The target is the small ribosomal subunit protein bS6 from Actinomycetota.

Target sequence: MRKYETMLIARADLEETQLKALFDDVSALIVREEGFVKSVDVWGLRRLEYPIEHQESGHYAVINFESGVGVVKEMERVMNIRDDVLRIKTFVRDRG

Starting nanobody, numbered sequentially along the chain: EVQLVESGGGLVQAGGSLRLSCVASGITFGNGQKAWYRQPPGNERDWVATIYETITRYADSVKGRFTVSRDNAKNTLYLQMNSLEPEDTATYYCWDVRNNIWGQGTLVTVSS

Structure prediction before any mutation:
Amino acid sequence: MRKYETMLIARADLEETQLKALFDDVSALIVREEGFVKSVDVWGLRRLEYPIEHQESGHYAVINFESGVGVVKEMERVMNIRDDVLRIKTFVRDRG
Amino acid sequence: EVQLVESGGGLVQAGGSLRLSCVASGITFGNGQKAWYRQPPGNERDWVATIYETITRYADSVKGRFTVSRDNAKNTLYLQMNSLEPEDTATYYCWDVRNNIWGQGTLVTVSS
Repeated sequence: MRKYETMLIARADLEETQLKALFDDVSALIVREEGFVKSVDVWGLRRLEYPIEHQESGHYAVINFESGVGVVKEMERVMNIRDDVLRIKTFVRDRG
Repeated sequence: EVQLVESGGGLVQAGGSLRLSCVASGITFGNGQKAWYRQPPGNERDWVATIYETITRYADSVKGRFTVSRDNAKNTLYLQMNSLEPEDTATYYCWDVRNNIWGQGTLVTVSS
């Protein structure tokens, strides 16, 4: 198990219910891939440094979790194809 | 007001069993992700178990002894703890991951 931190940016036009469902889907994928979520830090709506898909703002969240390395790749693959995700990036926080 | 309230903690002898409950008010739990964490005295909060829909996951230290479950009709999350060991002594917390809400905790003390 390794420690990871994922930054997620979702489309600005999502409603609160849709945003919660998206975060739940990310967390569920982690669980299905034999990981577990440690925390979800919701930063809220923030301006993007550069427009993404013609969006100038997005909902930011940071998810801290532990998993095997394979789940990170699968999570990013699945999440990058979603219409409601503008950006996802995962950092290793466990230097071993 | 949205609250999670844990109960069922107490003093139990090693080898014994306890069932913890976490009742939600102000929200409906539903099938979103829920978790149990524990904080041993003087230590950081550690992951215990997670449930999402029908999928469950457990920390290695509790596999085979603990079972997480949910009763949507009662808006309640459960943790069945069997074959308890002194190392299981901790304050146990319920976490509604979707809404990012924690309960206040219930103390479990396992004596040898």

Every structure and binding change here is a model's prediction, not a measurement.

What does R57F do to the starting design? In the binder's CDR2, R57 hydrogen-bonds to the backbone of target V31 and lies against target E34.

Prediction: Affinity falls, and the model cannot place the mutant reliably. Phenylalanine probably suffers from having neither a hydrogen-bond donor nor a positive charge to complement the glutamate.

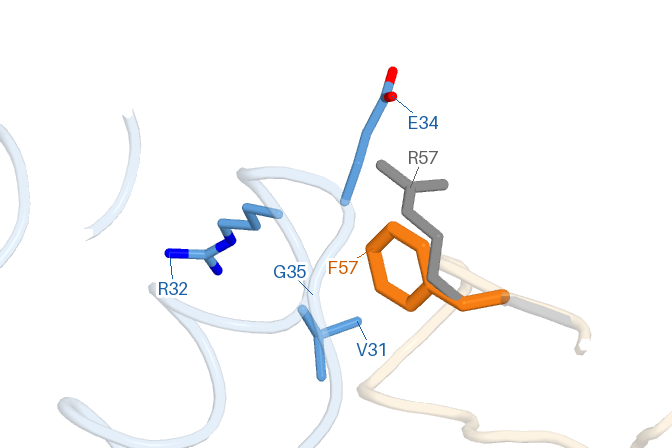
R57F, overlaid on the earlier pose near target V31 and E34, with the old side chain gray, the new one orange and target residues blue. Each close-up shows one of several predicted models, with close polar atoms joined by dashes; some don't hold up in repeat predictions, and the text doesn't count them.

How does N100H fare? In CDR3, N100 hydrogen-bonds to the backbone of target V40.

Prediction: The modelled interaction gets weaker, and the pose becomes uncertain. Histidine can form hydrogen bonds, but its ring may not reproduce the amide's geometry.

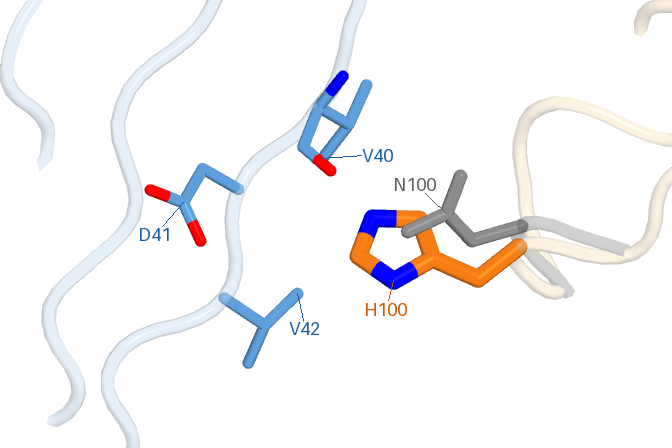
N100H, overlaid on the earlier pose near target V40, D41 and V42.

What about Y52V+V97L? In CDR2, Y52 rests on target A28, while V97 in CDR3 only grazes target S27 and V40.

Prediction: Affinity rises, and this mutant becomes the incumbent, the best design so far. V52 touches target A28 and V31, L97 settles against target F23, S27, V37 and V40, and binder Q33 gains packing and a hydrogen bond at target V37. Fuller hydrophobic contact may explain the gain, though neither substitution can be credited alone.

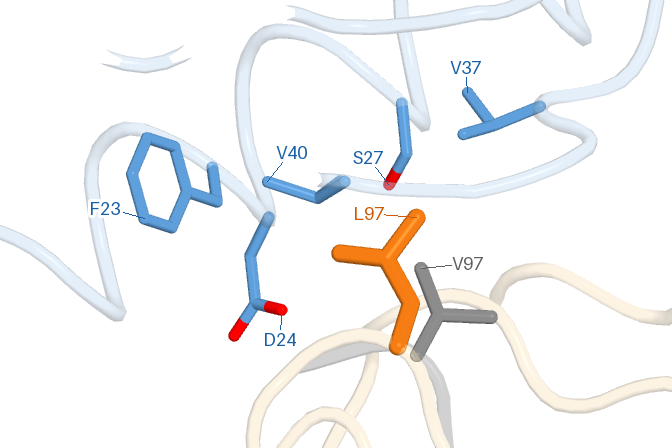
V97L beside target F23, S27, V37 and V40.

What follows from W95T+L97W? The binder's W95 covers target strand residues V37, K38 and S39, and L97 sits against target F23, S27, V37 and V40.

Prediction: The calculation strongly disfavors the pair and finds no dependable pose. Threonine may leave the strand uncovered, tryptophan may crowd position 97, or both.

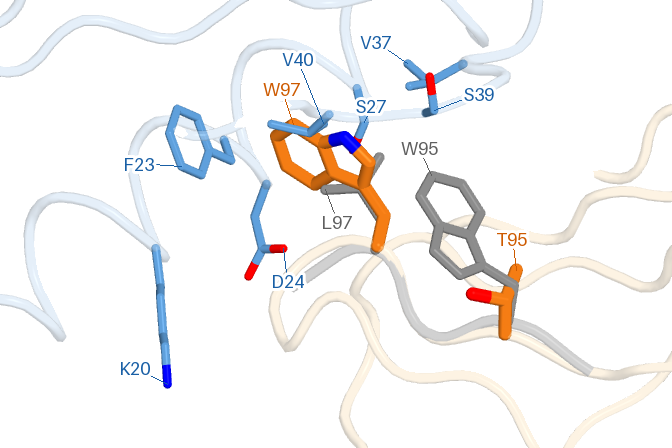
W95T+L97W, overlaid on the earlier pose near target F23, S27, V37 and S39.

How does G32T+Q33Y+V52F+L97Q compare? In CDR1, G32 brushes target D24, and Q33 touches target S27 and V37, bonding to the V37 backbone. V52 meets target A28 and V31, while L97 contacts target F23, S27, V37 and V40.

Prediction: The modelled interaction gets stronger, making this the incumbent. On the target, T32 leans on D24, Y33 keeps glutamine's contacts and adds V31, and F52 spreads over D24, S27, A28 and V31. Q97 hydrogen-bonds to target S27 and still touches V40, while binder I55 loses target R32. Better helix coverage may help, but the individual contributions are unresolved.

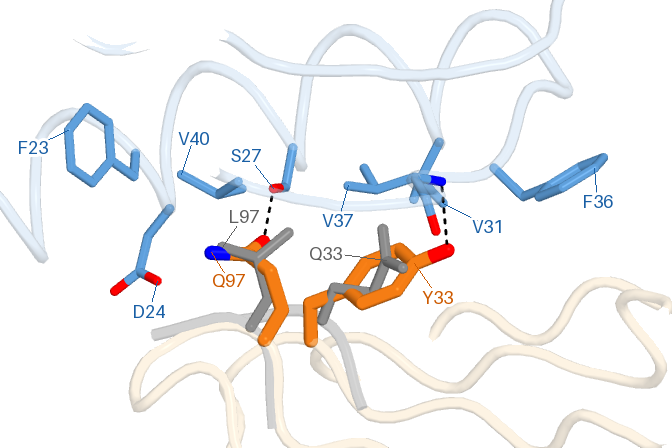
Q33Y and L97Q near target S27, V31, V37 and V40.

What happens with N100W? The binder's asparagine still bonds to the backbone of target V40.

Prediction: The mutant is much less likely to bind, by the model, and its placement is unclear. A bulky indole seems a poor stand-in for a small amide at a strand edge.

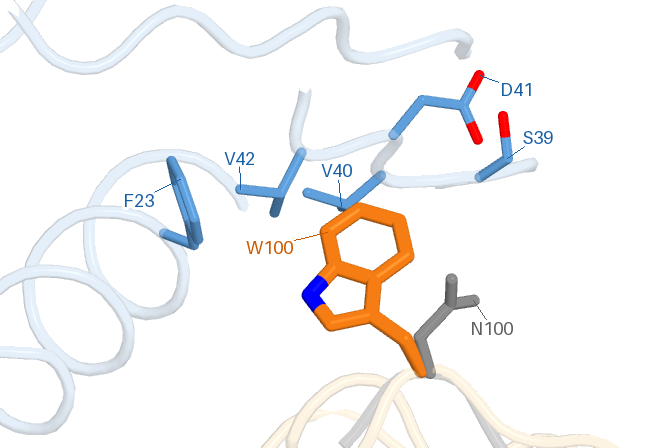
N100W, overlaid on the earlier pose near target S39, V40 and V42.

What is the effect of T50S+I55F+R57K+N100S? In CDR2, T50 skims target V31 and F36, I55 rests on V31, and R57 bonds to the V31 backbone and touches E34. N100 bonds to the target's V40 backbone.

Prediction: Affinity falls sharply, with no trustworthy pose. Lysine and serine may miss the backbone bonds that arginine and asparagine make, but no single substitution can be blamed.

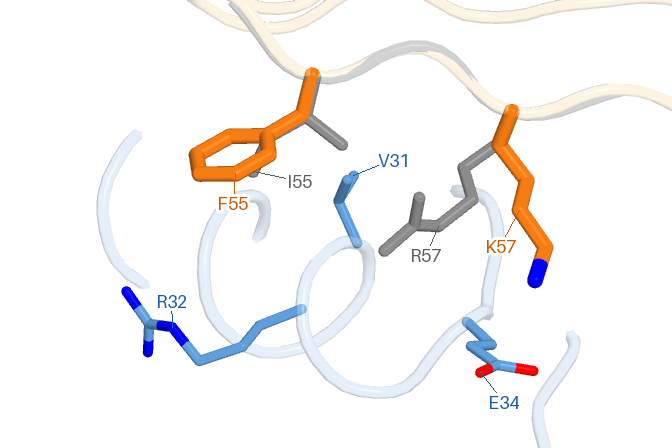
I55F and R57K, overlaid on the earlier pose near target V31, R32 and E34.

Where does R98P lead? In CDR3, R98 lies along target K20 and forms a salt bridge with target D24.

Prediction: The calculation strongly disfavors it and leaves the pose in doubt. Proline offers little side chain to lay along the helix and may also distort the binder's loop.

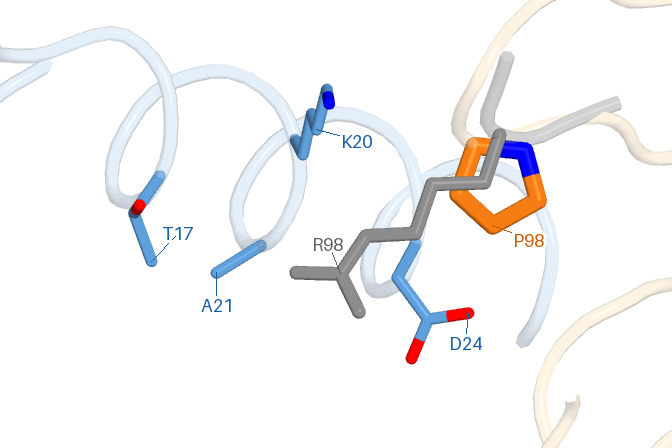
R98P near target K20 and D24.

How does the model treat N100K? This again replaces the binder's amide that bonds to the target's V40 backbone.

Prediction: The modelled interaction gets far weaker, and no reliable arrangement emerges. Lysine can donate hydrogen bonds, but as with histidine and tryptophan, its shape probably puts the donor in the wrong place.

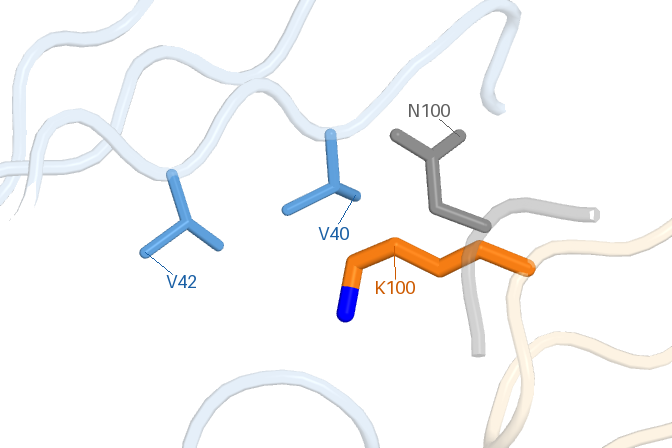
N100K near target V40 and V42.

What does F52I change? The binder's F52 spans target helix residues D24, S27, A28 and V31.

Prediction: Affinity rises substantially, and this mutant is the new incumbent. I52 touches less of the target, concentrating on A28 and V31, so the extent of contact does not explain the gain. A compact, branched hydrophobic group may simply fit this patch better than a ring.

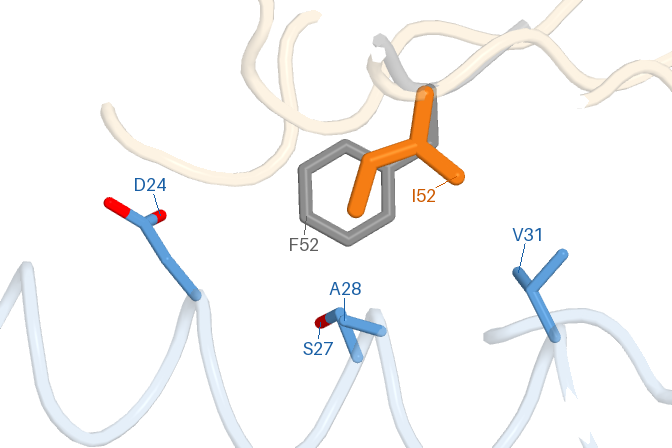
F52I beside target D24, S27, A28 and V31.

How does R98W turn out? The binder's R98 contacts target K20 and D24, with a salt bridge to the latter.

Prediction: The calculation favors it, and it takes over as incumbent. W98 stretches along target T17, K20, A21 and D24. Binder Y33, Q97 and N100 pick up hydrogen bonds with target D24, F23 and V40 respectively, while binder N99 loses its bond to target K20. Broad packing on the helix apparently outweighs the lost salt bridge.

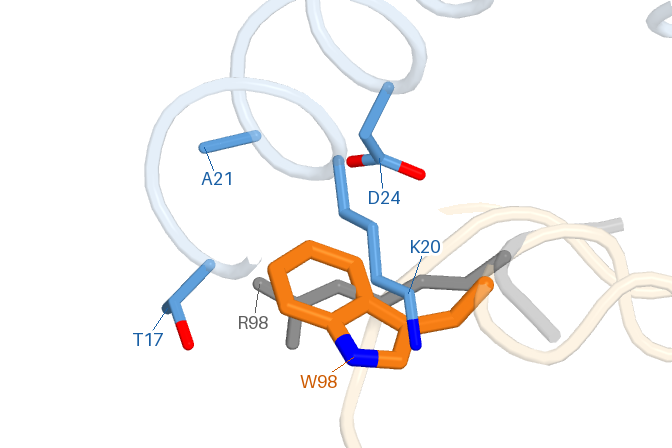
R98W beside target T17, K20, A21 and D24.

What comes of Y33H? The binder's Y33 lies against target S27, V31 and V37, hydrogen-bonds to the V37 backbone, and makes a backbone hydrogen bond with target D24.

Prediction: Affinity drops steeply, and the pose is uncertain. Histidine is aromatic but probably too short to bridge the target's helix and strand.

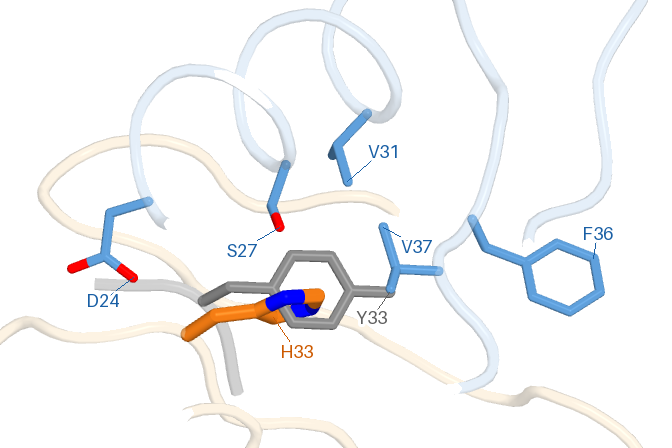
Y33H near target S27, V31 and V37.

What about T32G+Y33E+I52Y+Q97L? T32 touches target D24, Y33 links target D24, S27, V31 and V37, and I52 now meets target S27, A28 and V31. Q97 bonds to target S27 and the F23 backbone and touches V40.

Prediction: This combination is much less likely to bind, by the model, which cannot settle on a pose. A charge near the target's valines, a ring back at position 52 and the loss of glutamine's bonds could all contribute.

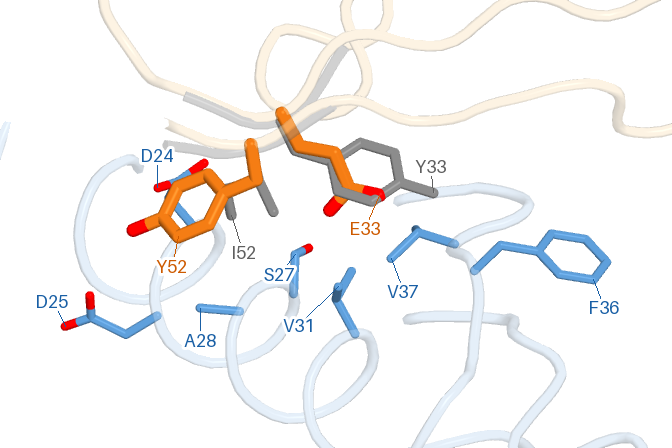
Y33E and I52Y, overlaid on the earlier pose near target S27, A28, V31 and V37.

How does Y33V fare? The binder's tyrosine both covers target V31 and V37 and bonds to the V37 backbone.

Prediction: The substitution is very harmful in the model, leaving the placement doubtful. Hydrophobicity alone seems insufficient, since valine lacks both the reach and a polar tip.

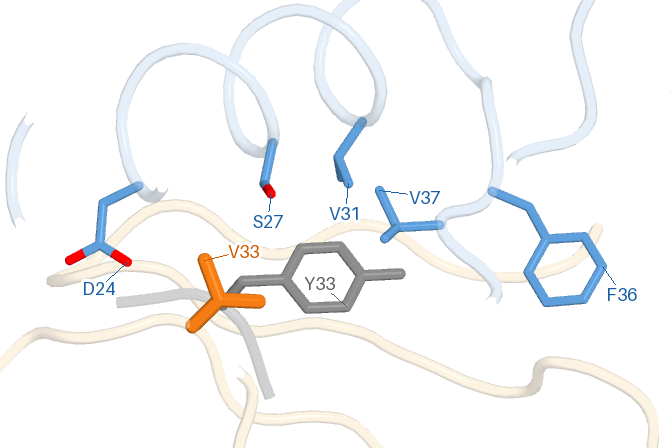
Y33V near target S27, V31 and V37.

What results from T32G+Y33W+T50S+W95F? On the target, T32 touches D24, Y33 spans D24, S27, V31 and V37, T50 grazes V31 and F36, and W95 covers V37 and S39.

Prediction: The modelled interaction gets much weaker, without a credible pose. Keeping rings at binder positions 33 and 95 is not enough here, although the accompanying substitutions obscure the cause.

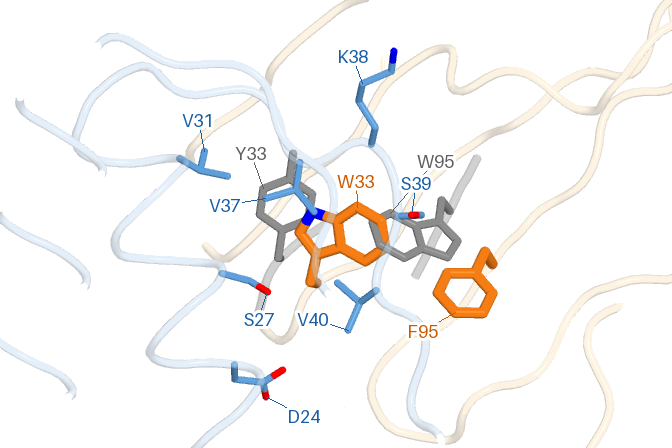
Y33W and W95F near target V31, V37 and S39.

What does Y33D do? It replaces the binder's ring that sits against target S27, V31 and V37, close to D24.

Prediction: Affinity falls a long way, and the model is unsure of the pose. Aspartate is short and would bring a negative charge near hydrophobic residues and another acid.

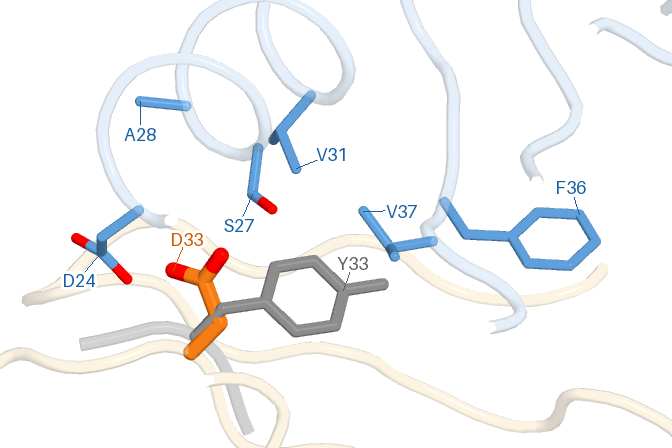
Y33D, overlaid on the earlier pose near target D24, S27, V31 and V37.

How does W95E compare? The binder's W95 lies over target V37 and S39.

Prediction: The calculation heavily disfavors it and yields no convincing pose. Even with target K38 nearby, a carboxylate seems unable to replace the indole's broad surface.

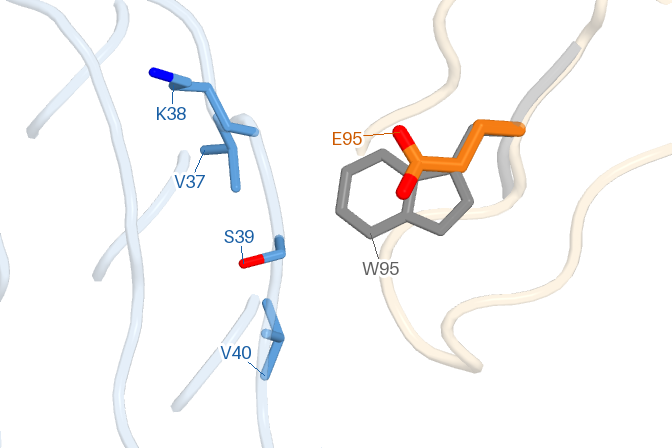
W95E, overlaid on the earlier pose near target V37, K38 and S39.

What happens with Y33S? The binder's Y33 reaches past target S27 and V31 to the V37 backbone.

Prediction: Binding becomes far less likely, by the model, and the pose is unresolved. Serine keeps a hydroxyl but presumably cannot carry it to the strand, a reach that glutamine had in earlier designs.

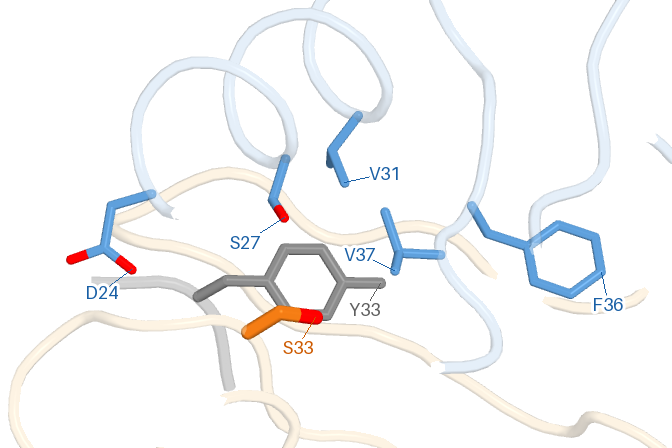
Y33S near target S27, V31 and V37.

What is the effect of I52T+N100R? The binder's I52 sits on target S27, A28 and V31, and N100 bonds to the target's V40 backbone.

Prediction: Affinity falls markedly, with no secure placement. Threonine makes a hydrophobic contact more polar, and arginine may miss asparagine's bond; either could be responsible.

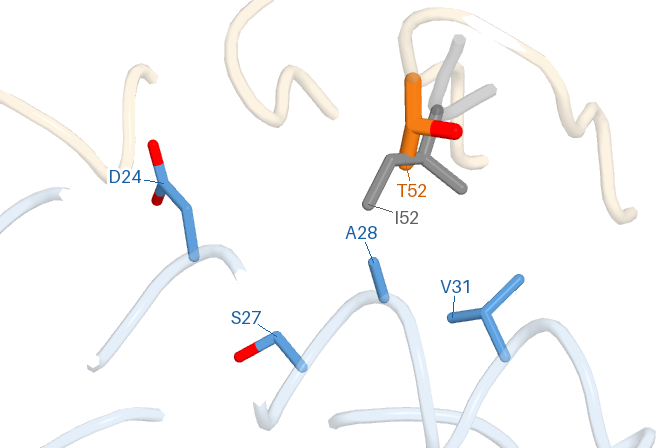
I52T near target S27, A28 and V31.

The best design overall is the incumbent established by R98W. It differs from the start by G32T+Q33Y+Y52I+V97Q+R98W, with a confidently modelled interface and much higher predicted affinity.

Final sequence: EVQLVESGGGLVQAGGSLRLSCVASGITFGNTYKAWYRQPPGNERDWVATIIETITRYADSVKGRFTVSRDNAKNTLYLQMNSLEPEDTATYYCWDQWNNIWGQGTLVTVSS

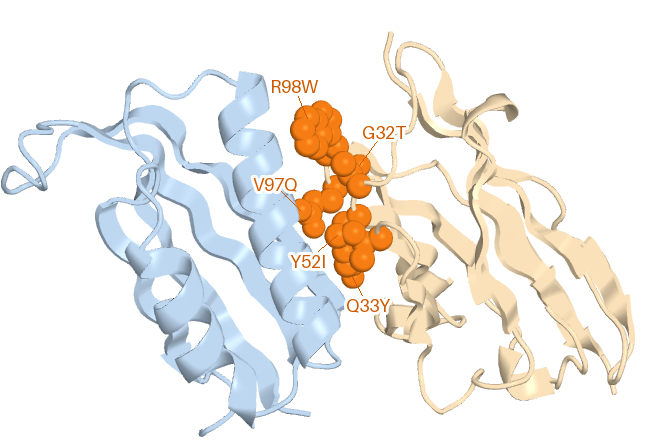
The final complex, with the target pale blue, the binder pale orange and side chains that differ from the start as orange spheres.

For this target, the predictions favor a binder that covers the helix from T17 to V31 and hydrogen-bonds to the neighboring strand. The clearest gains come from a branched hydrophobe, isoleucine, at binder position 52 over target A28 and V31, and from tryptophan at 98 along target T17, K20, A21 and D24. Binder position 33 favors tyrosine, long enough to join helix packing to a bond with the target's V37 backbone.

The calculations also favor keeping binder W95 over the strand, and R57 and N100 for their bonds to the target backbone at V31 and V40. Binder T32 and Q97 contact the helix but are never tested singly. Framework Y37 and W47 of the binder meet target V37 and F36 and remain untested, as does binder E53, which ends up near the like-charged target D24.

By these predictions, the things to avoid are short side chains at binder position 33, rings at 52, phenylalanine at 57, glutamate at 95, proline at 98 and larger replacements for asparagine at 100.